# Design review: a minibinder for a DUF1540 domain-containing protein

Target, a DUF1540 domain-containing protein from Chroococcales: MANGSKRPSAREDYMDLGFVCQCNAINCTYNHEQQCNAGAIKVTFENGLAECYTYTQKKRKVKQVGIEVGEVSQCDVIDCTYNHGQKCMAETIIVITLDDVARCVTYSL

Starting design, a 75-residue minibinder: QEYVRFTVEGVRIVLQADRAVSARLRKRIGRVLLAHIDRIRRAAKPVEVRFRVGGRRVPFRVWLEGDDLYVREVQ

Structure prediction before any mutation:
Amino acid sequence: MANGSKRPSAREDYMDLGFVCQCNAINCTYNHEQQCNAGAIKVTFENGLAECYTYTQKKRKVKQVGIEVGEVSQCDVIDCTYNHGQKCMAETIIVITLDDVARCVTYSL
Amino acid sequence: QEYVRFTVEGVRIVLQADRAVSARLRKRIGRVLLAHIDRIRRAAKPVEVRFRVGGRRVPFRVWLEGDDLYVREVQ
Repeated sequence: MANGSKRPSAREDYMDLGFVCQCNAINCTYNHEQQCNAGAIKVTFENGLAECYTYTQKKRKVKQVGIEVGEVSQCDVIDCTYNHGQKCMAETIIVITLDDVARCVTYSL
Repeated sequence: QEYVRFTVEGVRIVLQADRAVSARLRKRIGRVLLAHIDRIRRAAKPVEVRFRVGGRRVPFRVWLEGDDLYVREVQ
């Protein structure tokens, strides 16, 4: 048997990524009871706001057998105090929608 | 058969894993499970939740027995 259990990708010894602990964007396809089940989200910077780029207005919700934690896999809001190398070092973030814009309100200078 | 018992923000957790479990991972588990507690409580079967351990997402099964949340790493 080939030894494929050790992948060439390096282990990451860094801290856990922040995850969405509450999101009121109930129209998002990934929203389940005000929680994010997207597995991974991206936060972008638009017009001074930290926007959830992963927000997708649903026609119907995705059915999921298990829970996929909504981790912040990339954040482009580089002036945020929690942003280190485009990773979110906050333990949790809160996403709130206003006028169909889902934004991270944990963003801090 | 090794079980680690801990409490995070009032949530009692009984964890079984094949690896050493850091204080950071214990806190993460508690916060995620609290965020999803109503879904876990209503589930008829254990719910699979994936936690990042190092660079990998590792599956765990989660269920309630009494007031304790049981969390077991999936082999």

The site consists mostly of target loops. In the starting design, binder helix 1 lies across the target's F19, Q35, I67 and V69, while binder strand 3 meets the backbone of target I67. Basic binder side chains pair with the target's E33, E68, E71 and E91.

All structures and binding effects here are computed rather than measured, and may be mistaken. Each variant is built on the current lead, the best design so far, and compared with it.

## 1. R39V

Logged R39V. Predicted affinity for the target: much worse. On binder helix 1, R39 hydrogen-bonds to target N37 and the backbone of target Q64 and G66, and rests against target I67. With valine, no reliable complex emerges. A short, nonpolar side chain presumably cannot replace arginine's reach and hydrogen-bond donors. The starting design remains the current lead.

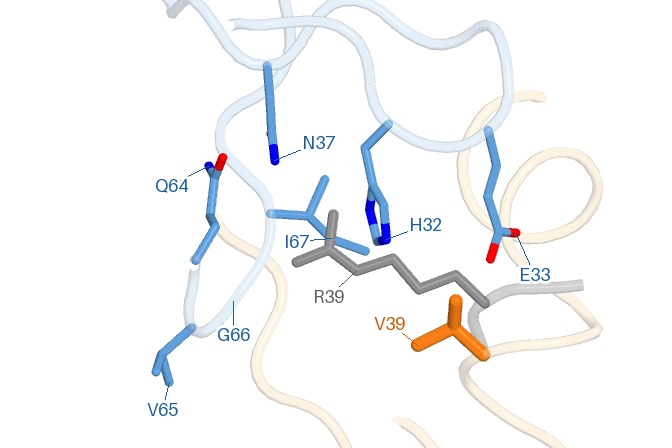
R39V near target N37, Q64, G66 and I67, with the old side chain gray, the new one orange and target residues blue. These views use one predicted model apiece and draw its polar contacts as dashes; the discussion ignores those that don't recur across predictions.

## 2. L15P

Flagging L15P: predicted to bind far more tightly than the current lead. Neither residue at this position in binder strand 2 keeps contact with the target. Elsewhere, binder R50 gains a backbone hydrogen bond with target I67 and packs against target E68, while binder R28 forms a salt bridge with target D16. Packing is lost between binder R28 and target F19, and between binder I40 and target I67.

Proline may reshape the binder's sheet so that strand 3 pairs better with the target. L15P is carried forward.

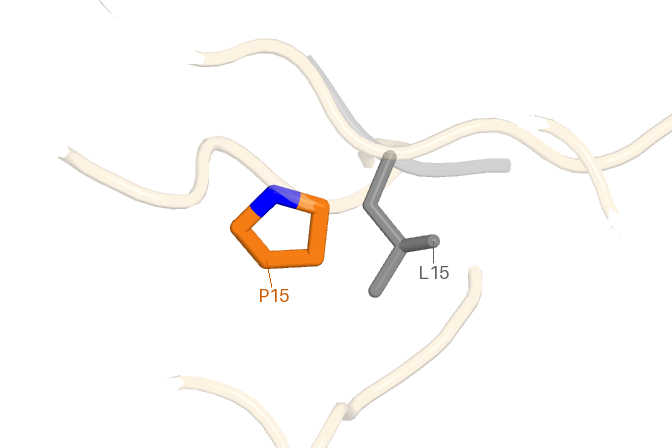
L15P, with the earlier binder overlaid on the variant's pose and no target residue near enough to draw.

## 3. A35V and H36Y

What A35V and H36Y produce together is essentially unaltered predicted binding. Both sit on binder helix 1. V35 keeps alanine's contact with target F19 and backbone hydrogen bond to target Q35, and adds packing against target C21 and Q35. Y36 retains histidine's packing against target Q35 and I67, and also reaches target V69 and hydrogen-bonds to the backbone of target C36.

Binder R28 loses its salt bridge to target D16, and binder R39 its bond to target G66, possibly offsetting those gains. Neither substitution is kept.

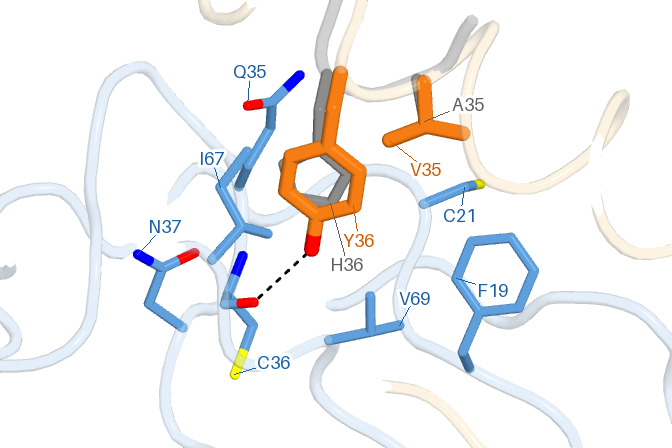
A35V and H36Y among target F19, C21, Q35, C36, I67 and V69.

## 4. V32I and E48L

What V32I and E48L do to modelled binding is strengthen it. On binder helix 1, I32 covers target F19 and V69, as valine does. On strand 3, L48 preserves the backbone hydrogen bond with target I67. Binder R39 also gains packing against target H32.

Isoleucine may fill the hydrophobic patch better, and leucine removes a negative charge facing an acidic target. Their contributions cannot be separated, and both enter the current lead.

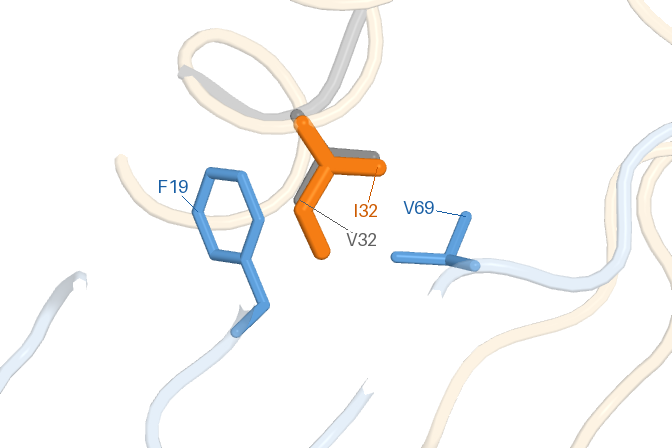
V32I beside target F19 and V69.

## 5. V8L and G54N

Logged V8L with G54N. Predicted affinity: maintained. Position 8, in binder strand 1, makes no lasting target contact with either side chain. In a binder loop, N54 just grazes target D13 and Y14, where glycine has no stable partner. Binder R39 loses its packing against target H32. These peripheral changes seem to matter little, and the current lead stands.

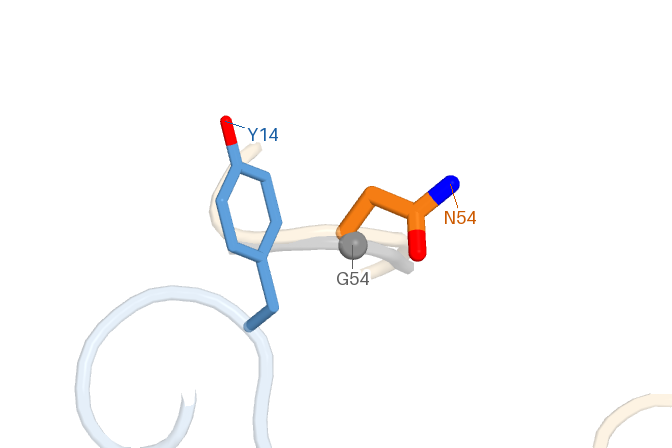
G54N beside target Y14.

## 6. R19K and R50L

Flagging R19K with R50L: probably indistinguishable from the current lead in predicted binding. Binder loop position 19 stays off the interface. On strand 3, L50 gives up arginine's salt bridge to target E68 but still packs against it, and keeps the backbone hydrogen bonds with target I67 and V69. This suggests that strand pairing matters more here than charge. Neither substitution is adopted.

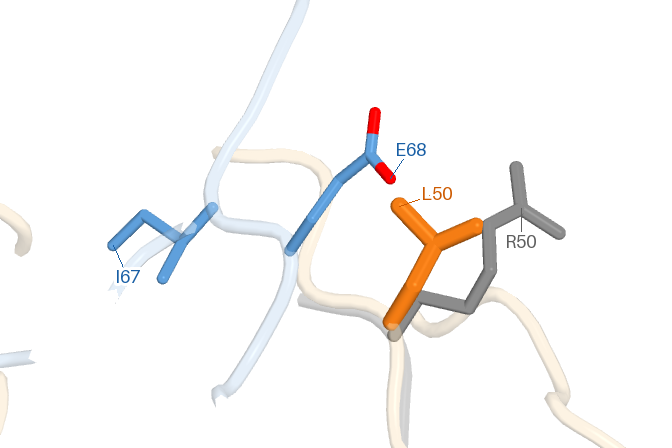
R50L beside target I67 and E68.

## 7. R24Y and R52H

What R24Y and R52H produce is about the same computed binding. On binder helix 1, position 24 trades packing against target Y14 for a hydrogen bond to target D16. On strand 3, H52 retains arginine's contact with target L17 and backbone hydrogen bond to target E71, adding packing and a further hydrogen bond to that glutamate. The new contacts bring no net benefit, so the current lead is unchanged.

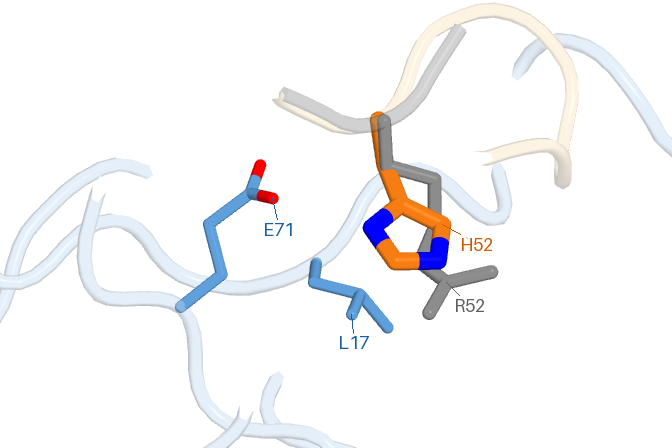
R52H beside target L17 and E71.

## 8. R24N and R52G

What R24N and R52G do to predicted binding is leave it much as it is. Binder N24 loses arginine's contact with target Y14. Binder G52 no longer packs against target L17, but its backbone still bonds to target E71. Both arginine side chains therefore look dispensable in this design. The variant is set aside.

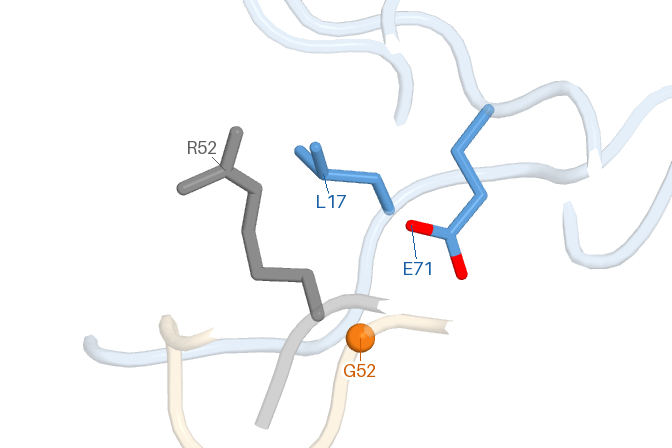
R52G beside target L17 and E71.

## 9. A20S

Logged A20S. Expected affinity: maintained. Neither alanine nor serine in this binder loop holds a target contact, so the added hydroxyl apparently has nothing to engage. The current lead keeps A20.

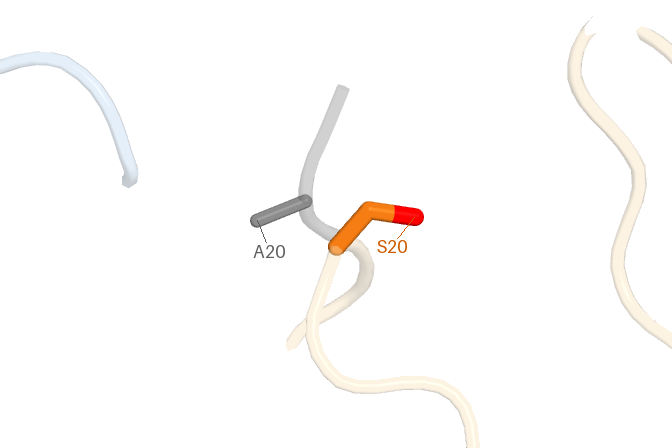
A20S, with no target residue near enough to draw.

## 10. H36Y

Flagging H36Y alone: predicted to be roughly level with the current lead. Like histidine, binder Y36 lies against target Q35 and I67, and it again adds a hydrogen bond to the backbone of target C36. That bond may only repay the cost of shedding water from the polar groups. H36 stays.

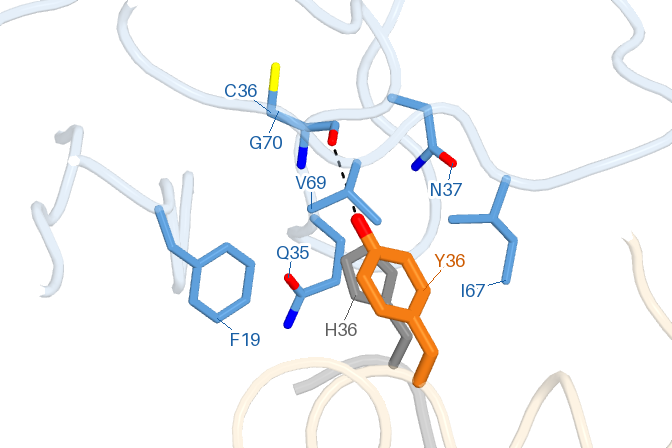
H36Y amid target F19, Q35, C36, I67 and V69.

## 11. R50P

What R50P produces is far weaker predicted binding. Binder R50 pairs with the backbone of target I67 and V69 and forms a salt bridge with target E68, whereas the proline variant has no dependable docking arrangement. Since leucine is tolerated in variant 6, lost charge is an unlikely explanation. Proline lacks a backbone NH and probably disrupts the strand pairing. It is not kept.

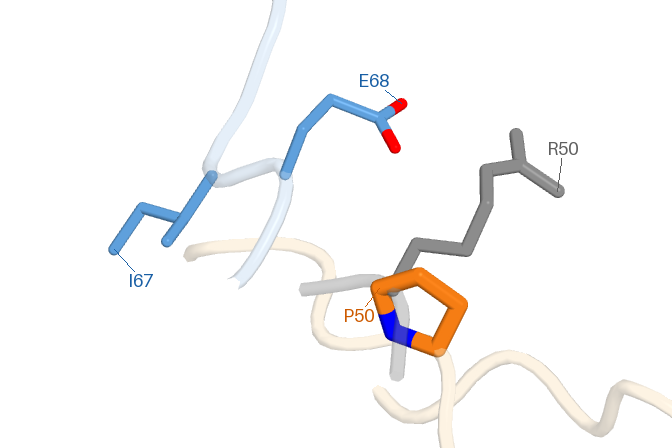
R50P, overlaid on the earlier design's pose, beside target I67 and E68.

## 12. I13A

What I13A does to computed binding is strengthen it. Neither side chain at this position in binder strand 2 steadily touches the target, but binder R24 gains a salt bridge with target D13. A smaller residue may let the binder settle differently, though the contacts do not establish how. I13A joins the current lead.

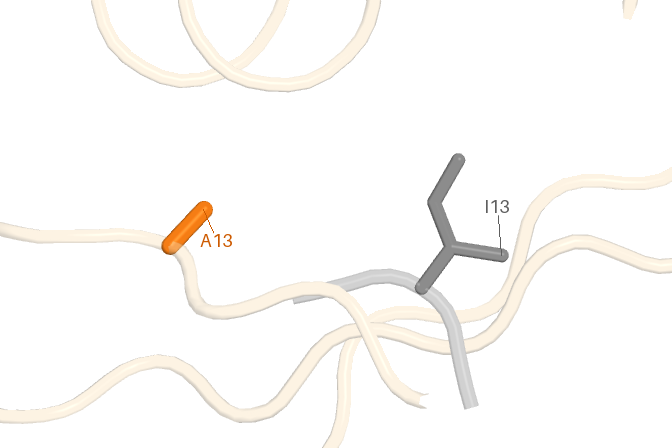
I13A, with the earlier binder overlaid on the variant's pose and no target residue near enough to draw.

## 13. I32W

Logged I32W. Predicted affinity: sharply worsened. Binder I32 sits against target F19 and V69, and with tryptophan the complex cannot be modelled convincingly. Valine and isoleucine both fit, so the indole ring is probably too bulky for this spot. I32 stays.

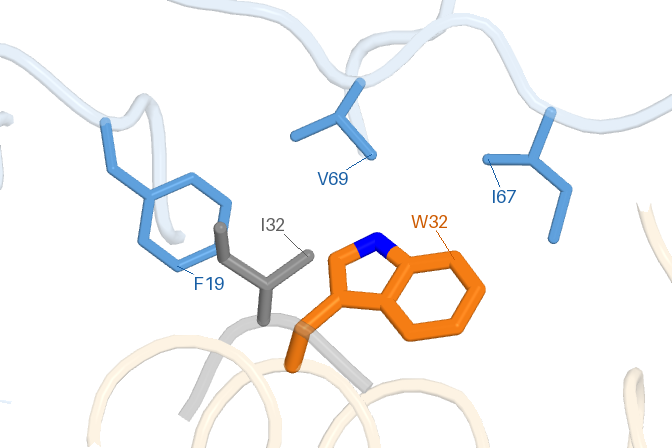
I32W, overlaid on the earlier design's pose, near target F19, I67 and V69.

## 14. R52P

Flagging R52P: predicted to bind far more loosely than the current lead. Binder R52 now hydrogen-bonds to the backbone of target M15, L17 and V72, packs against target M15 and E71, and holds E71 through a salt bridge and its own backbone. P52 retains only the packing against target E71. Nearby contacts rearrange, with binder R24 switching from target D13 to D16.

Histidine and glycine, tolerated in an earlier lead, both preserve the backbone bond. Its loss is thus a likely cause, though arginine's wider network in this lead may also count. R52 stays.

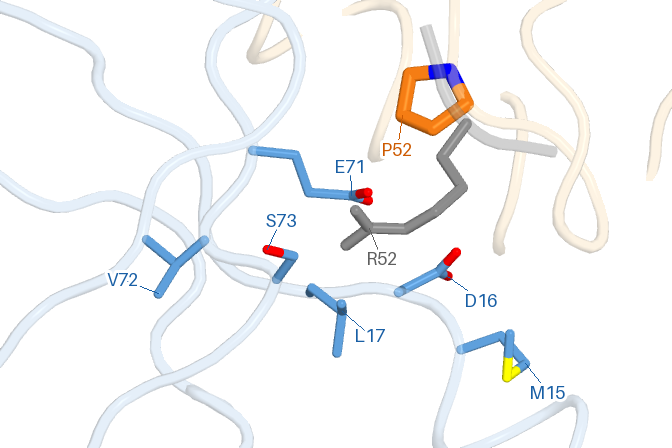
R52P among target M15, D16, L17, E71, V72 and S73.

## 15. A35Q

What A35Q produces is much weaker modelled binding. Binder A35 touches target F19, and glutamine extends that contact to target C21. However, binder R31 loses its packing against target F19, and binder R28 and R52 shift their hydrogen bonds. Valine also reaches target C21 without an overall penalty in variant 3, so glutamine's length or polar amide may be what suits this hydrophobic patch poorly. A35 stays.

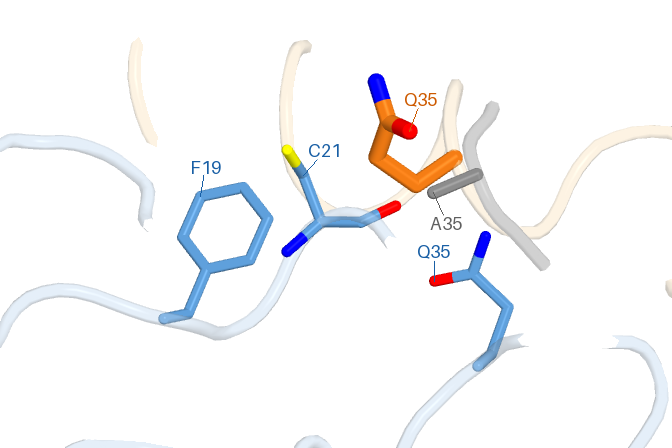
A35Q beside target F19, C21 and Q35.

## 16. V8L and H36Y

What V8L and H36Y do to predicted binding is weaken it. Binder position 8 remains off the interface, and binder Y36 again keeps its packing against target Q35 and I67 while bonding to the backbone of target C36. Binder R39 loses its contacts with target H32 and N37, which may outweigh relief of the like-charge approach between binder D38 and target E33.

Each substitution appears in neutral variants before I13A, so either the combination or the changed background could be responsible. Neither is kept.

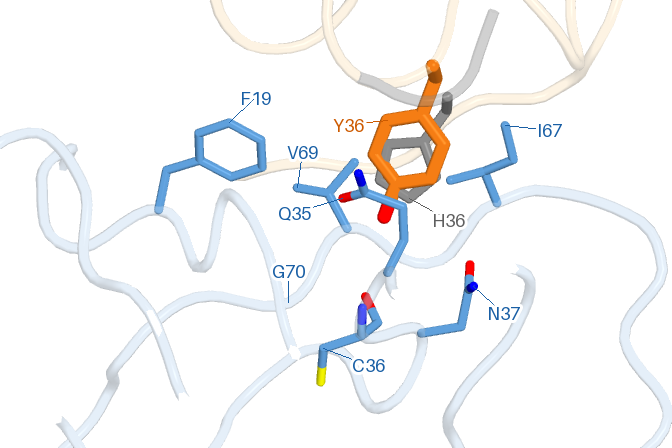
H36Y amid target F19, Q35, C36, N37, I67 and V69.

## The final design

The best design overall carries I13A, L15P, V32I and E48L, and is predicted to bind far better than the start: QEYVRFTVEGVRAVPQADRAVSARLRKRIGRILLAHIDRIRRAAKPVLVRFRVGGRRVPFRVWLEGDDLYVREVQ

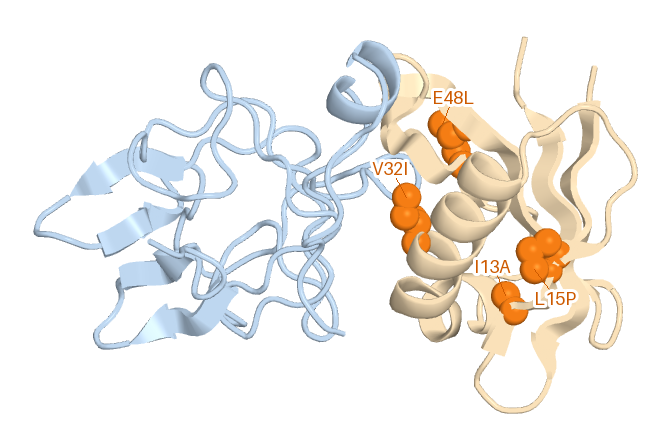
The final complex, with the target pale blue, the binder pale orange and side chains that differ from the start as orange spheres.

## What this target wants

The predictions favor a binder strand paired with the target backbone at I67, V69 and E71, through binder positions 48, 50 and 52. Side chains are fairly interchangeable at 50 and 52, but proline should be avoided at both.

On helix 1, they favor a medium-sized aliphatic residue at 32 against target F19 and V69, and a small nonpolar one at 35. Tryptophan at 32 and glutamine at 35 fare badly. Arginine at 39 suits the polar groups around target N37, where valine fails, and tyrosine offers no advantage over histidine at 36.

Basic residues complement the acidic rim, though individual salt bridges can be expendable, and extra contacts alone do not reliably help. The predictions also favor alanine at 13 and proline at 15, away from the interface, probably because they adjust how the helix and strand meet the target.